# Antibody mutations at a lysine-rich site on an RxLR effector

A surface crowded with lysines poses an awkward chemical problem: their flexible side chains end in charges that are well hydrated and costly to bury without a partner. This largely helical site on an RxLR effector protein from Phytophthora parasitica mixed such lysines with aspartates, aromatic rings and small polar groups. The binder was an antibody Fv, and all structures and outcomes described here were predicted by computation, not measured in experiments.

Target sequence: MSDLAKTLELGQTKQFHIDGKSSDDVFKILELNKAGDQLFTNQQLPRLLDYVSTAKKKNSNLDEIATLRSFYKDKTLAKMISAAGEGDTKSALVTKVEKALKKDNPSN

Starting design: VH: EVQLVESGGGLIQPGGSLRLSCAASGLTLSKSAMSWVRQAPGKGLEWVSVILPSGSTQYADSVKGRFTISRDNSKNTLYLQMNSLRAEDTAVYYCARTDSNFGSWGQGTLVTVSS VL: DIQMTQSPSSLSASVGDRVTITCQASQDLMDDLNWYQQKPGKAPKLLIYDASKLQTGVPSRFSGSGSGTDFTFTISSLQPEDIATYYCQQNAHLGDTFGQGTRLEIK

Backbone model:
Amino acid sequence: MSDLAKTLELGQTKQFHIDGKSSDDVFKILELNKAGDQLFTNQQLPRLLDYVSTAKKKNSNLDEIATLRSFYKDKTLAKMISAAGEGDTKSALVTKVEKALKKDNPSN
Amino acid sequence: EVQLVESGGGLIQPGGSLRLSCAASGLTLSKSAMSWVRQAPGKGLEWVSVILPSGSTQYADSVKGRFTISRDNSKNTLYLQMNSLRAEDTAVYYCARTDSNFGSWGQGTLVTVSS
Amino acid sequence: DIQMTQSPSSLSASVGDRVTITCQASQDLMDDLNWYQQKPGKAPKLLIYDASKLQTGVPSRFSGSGSGTDFTFTISSLQPEDIATYYCQQNAHLGDTFGQGTRLEIK
Repeated sequence: MSDLAKTLELGQTKQFHIDGKSSDDVFKILELNKAGDQLFTNQQLPRLLDYVSTAKKKNSNLDEIATLRSFYKDKTLAKMISAAGEGDTKSALVTKVEKALKKDNPSN
Repeated sequence: EVQLVESGGGLIQPGGSLRLSCAASGLTLSKSAMSWVRQAPGKGLEWVSVILPSGSTQYADSVKGRFTISRDNSKNTLYLQMNSLRAEDTAVYYCARTDSNFGSWGQGTLVTVSS
Repeated sequence: DIQMTQSPSSLSASVGDRVTITCQASQDLMDDLNWYQQKPGKAPKLLIYDASKLQTGVPSRFSGSGSGTDFTFTISSLQPEDIATYYCQQNAHLGDTFGQGTRLEIK
């Protein structure tokens, strides 16, 4: 991890806010829509989460699960969660997505 | 037994409008992702639009702004509103359930756009 | 957004031949790839789902393999009733994109 790389990433994220990029736009820019089974271990995913968190501050109903679902089907997200591994110590995002998928797909 | 029955196809002039229907039985549309897929005569299958259980929709670029997918959960019926029709929209239109393995397709309804 | 490239676009083979059709995706699908058979005037019929799983009632001469971006569909011994057009279709992303199809004929 380079201090220069972190500085460039923070500057880029600031520019996204200035440009008014949607969370869907940022998802594509970070190429998370191409991550395949590595989505939940992708090093760029925390940047999206920080962006969505900042965008939620006022008058936003935006959430990261809705962003994932605008790109991937639920069955595919479930496979990606399985590919990320087992255990309750997984990220809070994986846990939230797992709960949402079970709620919306109770027969599975 | 899932059954999907399309209707509403016919002959229409360019610039006209048409609404297709897909009556579903054996599944609950409000809990299913549903698509329209079309096939021009002698051509391949082309995805047109999807509606998710959430109500979110997506469209192929070729129909965006002209076509609207919707559903009536009380009638368990899927719709495709087609406006500003063009000759290249001539096709058999199928409805299909897309949230599983695409094993359920209707028989198709023919839309012909010709002057 | 997902491009599906199917090869060949047409194919002529003899009864008993092994037939192979390939499908390439522009993005990683994992195993979420389907194969369909379509006969003239009929709706498509699902043969293979999740890249390699045989749909109920489909003869075992049909098979599929692959994951990621490269997928293969095989008929182990071609039968006269297998004359049809075959399509791959991505099932991972919204937009449910199809390959352009492979028309299969018997010599």

Antibody residues carry the prefix HC (heavy chain) or LC (light chain), and residues without a prefix belong to the target. Numbering is sequential along each chain and follows no antibody scheme.

## Step 1: LC D31E and LC D32Y

Together, LC D31E and LC D32Y scored far above the starting design and became the running best. In CDR-L1, the longer LC E31 kept its salt bridge to K79 and also lay against that lysine. LC Y32 exchanged a hydrogen bond to T76 and a salt bridge to K79 for packing against K75, T76 and K79.

LC D50 lost its salt bridges to K75 and K79, while HC D99 gained one to K75. A ring covering the lysines' hydrocarbon stems plausibly helped, although neither mutation was tested alone.

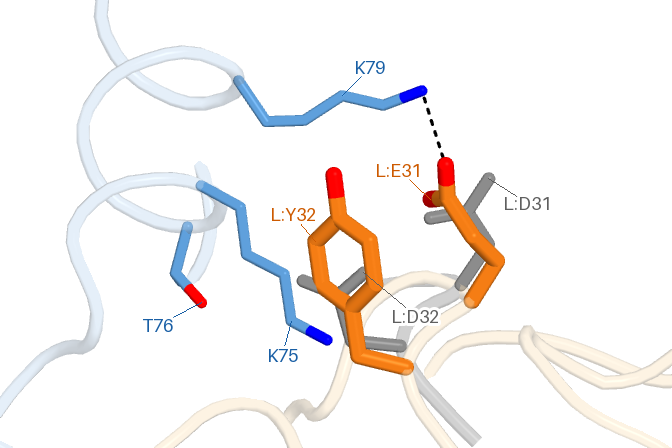
LC D31E and LC D32Y beside K75, T76 and K79, with old side chains in gray, new ones in orange and target residues in blue. Throughout, dashed lines are the polar contacts of just the one model drawn; the text follows the consensus of the predictions, so the two can differ.

## Step 2: LC L94F

LC L94F was expected to reduce affinity and was dropped. This CDR-L3 position kept its contact with S70 and its backbone hydrogen bond with F71, and the ring also reached R69, Y72 and K73. Meanwhile, CDR-H3 lost polar contacts with K73 and K75. The ring may have fitted poorly despite touching more of the target.

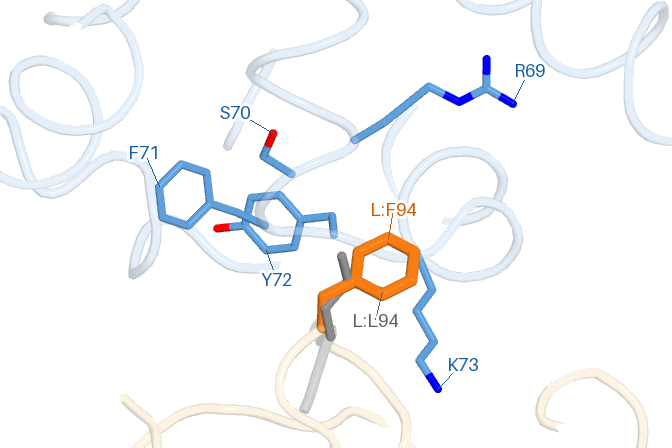
LC L94F with target residues R69 through K73.

## Step 3: HC D99F and LC D28K

The pair HC D99F and LC D28K scored below the running best. In CDR-H3, phenylalanine replaced salt bridges to K73 and K75 with simple packing against K73. LC K28 removed a like-charge pairing with D37, but left G36 and found no lasting partner. Either change could have been responsible, and neither was kept.

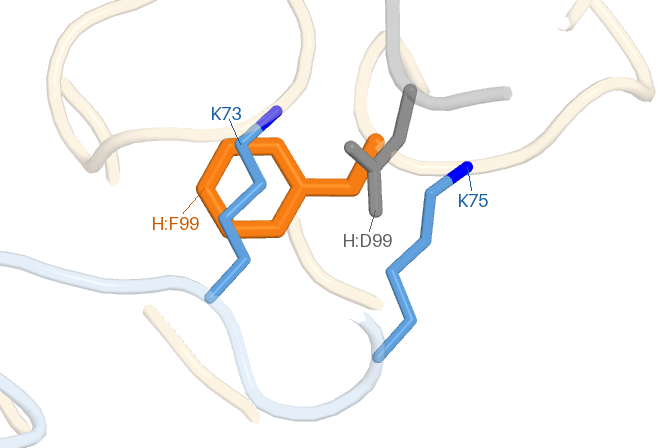
HC D99F near target K73 and K75.

## Step 4: HC S100G and LC D28E

HC S100G with LC D28E was expected to reduce affinity sharply, so the running best stood. Glycine removed the hydroxyl that had bonded to K75, and neighboring HC D99 lost its salt bridges. LC E28 lay against K34 and G36 and formed a backbone hydrogen bond with N33. Glycine may have loosened CDR-H3, but its effect was not isolated.

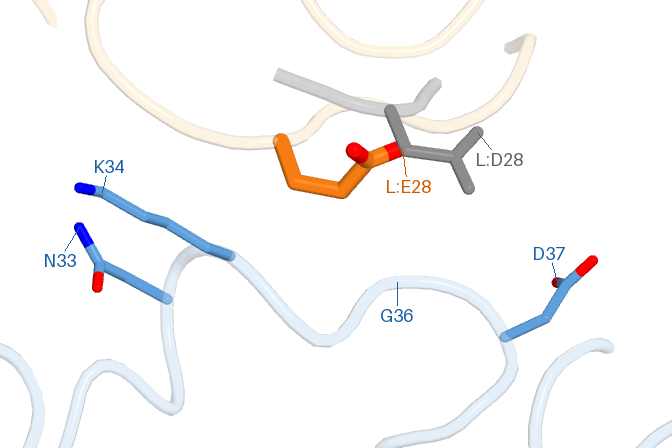
LC D28E beside target N33, K34, G36 and D37.

## Step 5: HC T98N and LC L94Q

Combining HC T98N with LC L94Q was expected to enhance affinity, and both were carried forward. LC Q94 preserved the backbone bond with F71, packed against S70 and F71, and added a hydrogen bond to the R69 backbone. HC N98 only grazed K73, where threonine had made no consistent contact.

HC D99 and HC S100 lost their bonds to the lysines, while LC D50 engaged K75 and LC N91 engaged K73. A flexible amide probably suited the exposed target backbone, though the credit belonged to the pair.

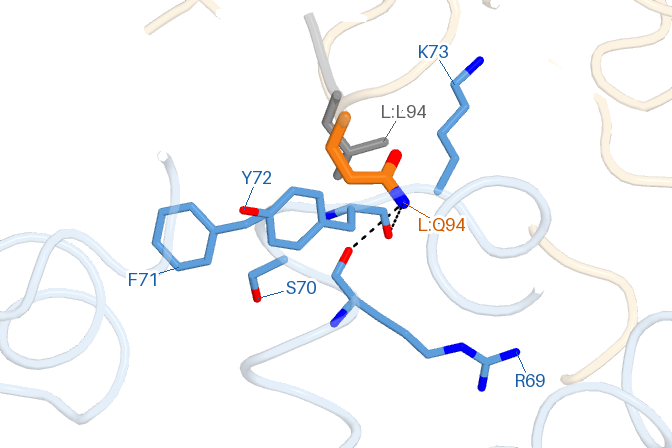
LC L94Q alongside target residues R69 through K73.

## Step 6: HC S54T

On its own, HC S54T scored far below the running best and was discarded. The CDR-H2 serine had formed a hydrogen bond with D104. Threonine retains a hydroxyl, so its extra methyl group may have crowded the site or disturbed the loop. The variant could not be placed reliably on the target, leaving that explanation unconfirmed.

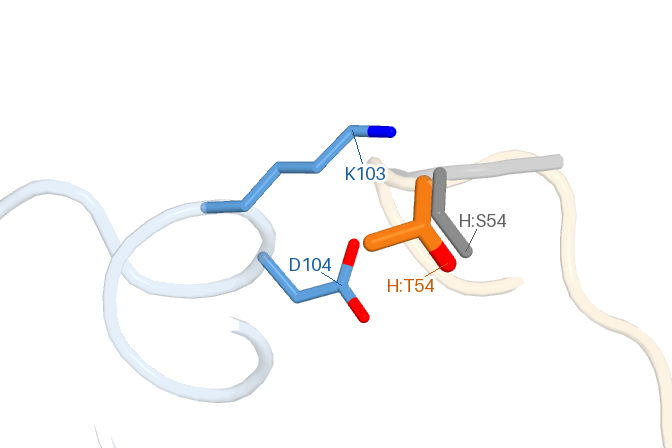
HC S54T near target K103 and D104, with the variant overlaid on the earlier design's pose.

## Step 7: LC M30S and LC A92F

A large reduction in affinity was expected from LC M30S with LC A92F, and neither was retained. LC M30 had rested against D37, T76, K79 and M80, while the LC A92 backbone had bonded to K73 and T76. No dependable binding geometry emerged for the variant. Loss of the methionine's packing and crowding by the new ring were both plausible causes.

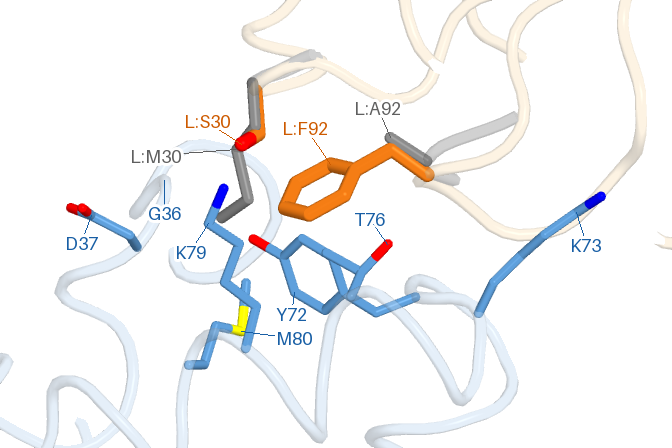
LC M30S and LC A92F superimposed on the earlier design's pose, near target D37, Y72, K73, T76, K79 and M80.

## Step 8: HC F102W and LC A92V

With HC F102W and LC A92V, the design scored below the running best, which stayed in place. Either ring at HC 102 merely brushed K73. LC V92 kept the backbone bonds to K73 and T76 and added contact with Y72, while new hydrogen bonds appeared elsewhere. These contacts did not explain the decline.

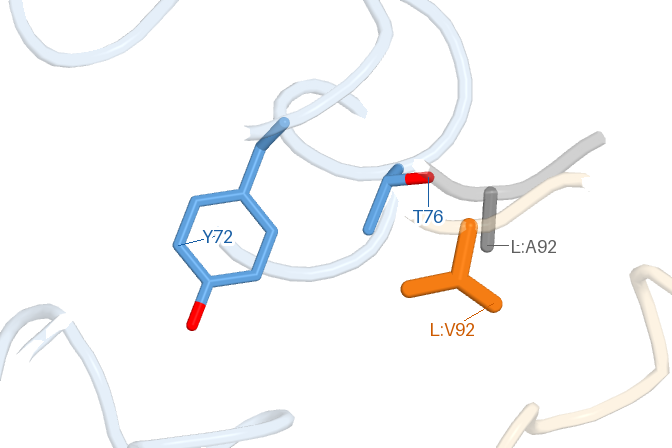
LC A92V with target Y72 and T76.

## Step 9: LC D96W

LC D96W was expected to reduce affinity greatly and was rejected. The CDR-L3 aspartate had formed a salt bridge with K73, whereas tryptophan hardly reached that lysine. As the only mutation, it suggested that K73 needed its charged partner, that the bulky indole fitted badly, or both.

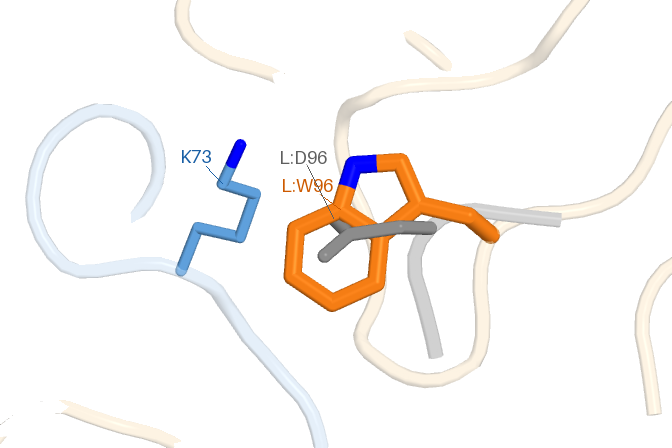
LC D96W next to target K73.

## Step 10: HC N101D and LC Y32N

HC N101D plus LC Y32N scored about level with the running best and did not replace it. In CDR-H3, HC D101 turned a hydrogen bond with K75 into a salt bridge. LC N32 gave up the ring's packing against K75 but still touched K79 and now hydrogen-bonded to it, while LC D50 gained a salt bridge to K79. Polar gains may have offset lost packing, or both mutations may have been nearly neutral.

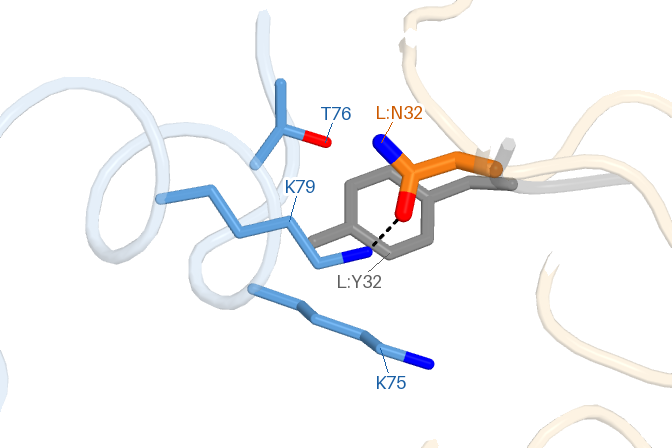
LC Y32N beside target K75, T76 and K79.

## Step 11: HC A33H

The single mutation HC A33H scored above the running best and took its place. The CDR-H1 alanine had made no lasting contact, but histidine formed hydrogen bonds with N105 and the D104 backbone. Nearby, HC L52 settled against R69 and D104, and HC S54 against K103, although LC Q94 lost its bond to R69. The imidazole, able to donate and accept hydrogen bonds, appeared to span a gap that alanine could not.

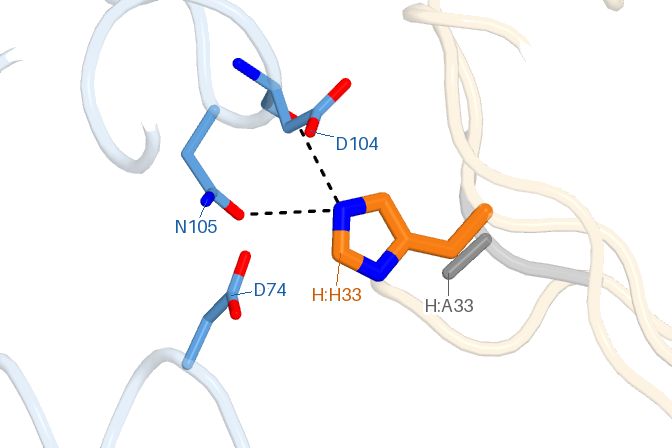
HC A33H with target D74, D104 and N105.

## Step 12: LC Q27D and LC Q94Y

LC Q27D and LC Q94Y were together expected to reduce affinity and were left behind. In CDR-L1, LC D27 turned a glancing contact with N33 into a hydrogen bond. LC Y94 lay against R69, Y72 and K73, but lost glutamine's packing with S70 and F71 and its backbone bond to F71. This echoed the result for a ring in step 2, though the aspartate could also have contributed.

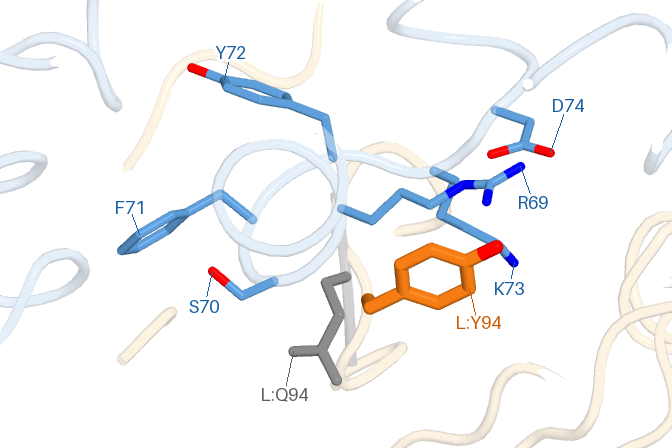
LC Q94Y along target residues R69 through D74.

## Step 13: HC H33F and HC L52F

The variant carrying HC H33F and HC L52F scored far below the running best and was set aside. HC F33 lost histidine's hydrogen bonds to D104 and N105, and HC F52 only skimmed R69, where leucine had packed against R69 and D104. LC D1 now approached D24 and K28, suggesting a shifted binding orientation. The two nonpolar rings probably undid the heavy chain's fit against this polar patch.

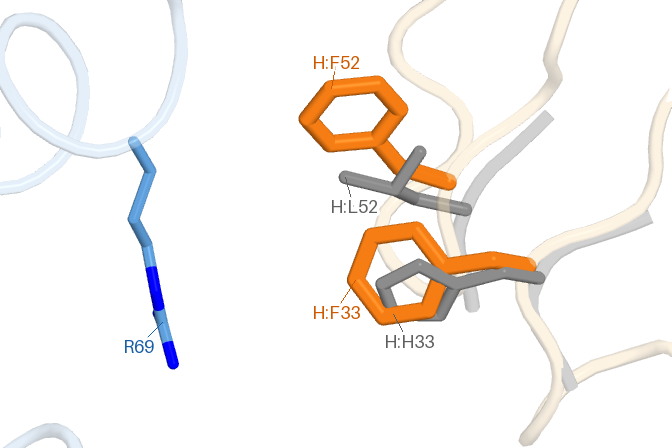
HC H33F and HC L52F near target R69, with the old binder overlaid on the new pose.

## Step 14: HC S54D and LC N91E

Introducing HC S54D and LC N91E was expected to reduce affinity substantially, and the running best was unchanged. Both formed salt bridges, HC D54 with R69 and LC E91 with K73, the latter replacing a hydrogen bond. However, HC D54 lost serine's side-chain bond to D104 and put a negative charge beside it. Repulsion and the cost of burying charges may have outweighed the new pairings.

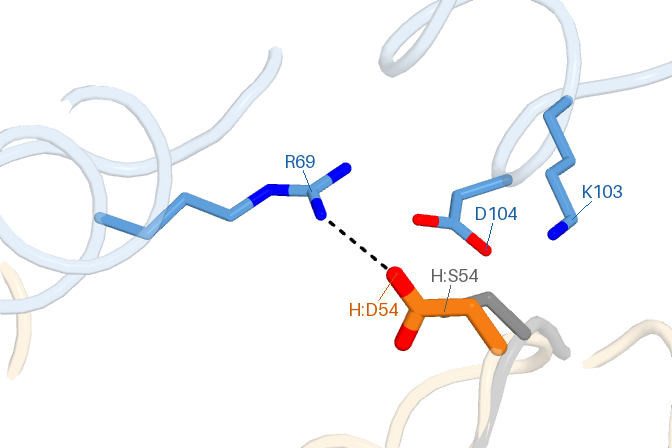
HC S54D among target R69, K103 and D104.

## Step 15: HC L52W and LC D96Y

HC L52W with LC D96Y scored far below the running best and was not adopted. Tryptophan touched R69 and D104, as leucine had, while tyrosine replaced the salt bridge to K73 with packing. New hydrogen bonds from HC N98 to K73 evidently did not compensate. Given step 9, replacing the aspartate was the likelier cause, although a cost from HC W52 remained possible.

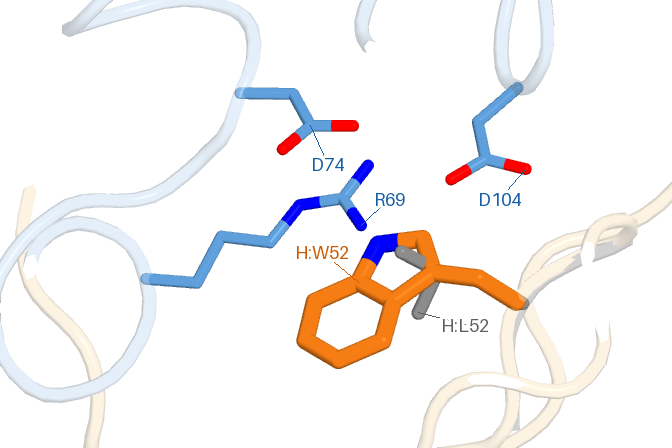
HC L52W with target R69, D74 and D104.

## Step 16: LC A92L

LC A92L alone was expected to reduce affinity markedly, so alanine stayed. Leucine reached Y72 and kept the backbone bond with K73, but lost the one to T76. In CDR-L1, LC M30 came away from T76 and K79, and LC Y32 from K75. The larger side chain seemed to wedge the light chain away from the helix.

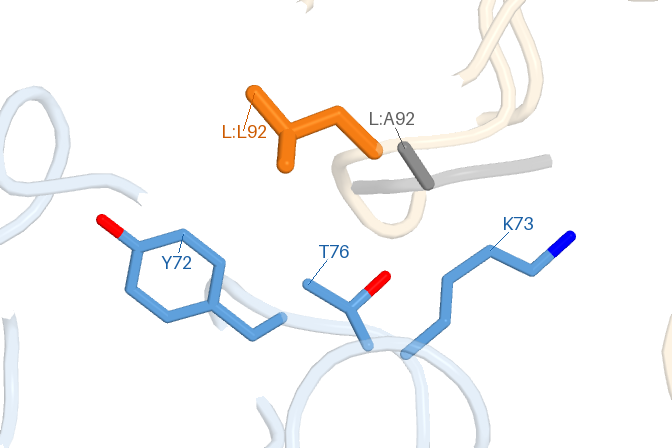
LC A92L beside target Y72, K73 and T76.

## Step 17: HC P53A and LC A92V

Pairing HC P53A with LC A92V gave a design that scored below the running best and was not kept. Alanine lost the CDR-H2 proline's contact with D104, and HC H33, HC L52 and HC S54 each gave up an interaction with D104 or K103. LC V92 again touched Y72 with its backbone bonds intact. Proline may have held its loop in shape, but valine had also featured in the decline at step 8.

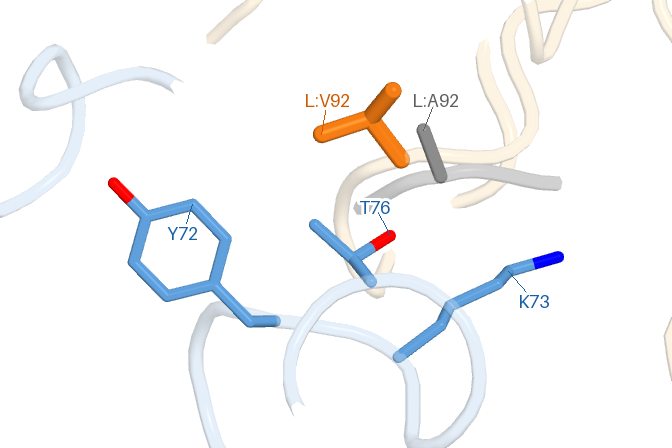
LC A92V near target Y72, K73 and T76.

## The resulting design

The best design overall came from step 11 and scored far above the start. It carried HC A33H, HC T98N, LC D31E, LC D32Y and LC L94Q.

Final sequence: VH: EVQLVESGGGLIQPGGSLRLSCAASGLTLSKSHMSWVRQAPGKGLEWVSVILPSGSTQYADSVKGRFTISRDNSKNTLYLQMNSLRAEDTAVYYCARNDSNFGSWGQGTLVTVSS VL: DIQMTQSPSSLSASVGDRVTITCQASQDLMEYLNWYQQKPGKAPKLLIYDASKLQTGVPSRFSGSGSGTDFTFTISSLQPEDIATYYCQQNAHQGDTFGQGTRLEIK

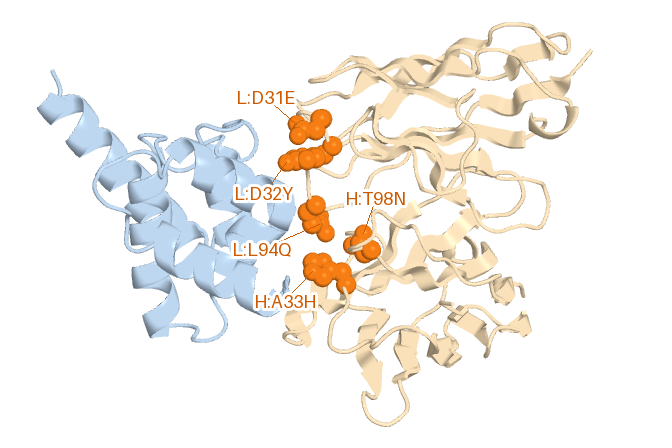
The whole final complex, with the target in pale blue, the binder in pale orange and side chains that differ from the start as orange spheres.

## What this target wanted from a binder

The predictions favored an acidic partner for each central lysine: LC D96 for K73, LC D50 for K75 and LC E31 for K79. LC M30 and LC Y32 supplied packing around these pairs, although asparagine at LC 32 served about as well when accompanied by HC D101.

In CDR-L3, they favored a close approach to the target backbone, with a small alanine at LC 92 and a flexible, polar glutamine at LC 94. Around K103, D104 and N105, the preferred arrangement used hydrogen-bonding side chains at HC H33 and HC S54, supported by packing from HC L52 and HC P53.

The models argued against aromatic rings at LC 94 or LC 96, larger residues at LC 92, and threonine or, less certainly, aspartate at HC 54. Extra contact alone was a poor guide to predicted affinity: added bulk helped most clearly at HC 33, where a previously idle position gained hydrogen-bond partners.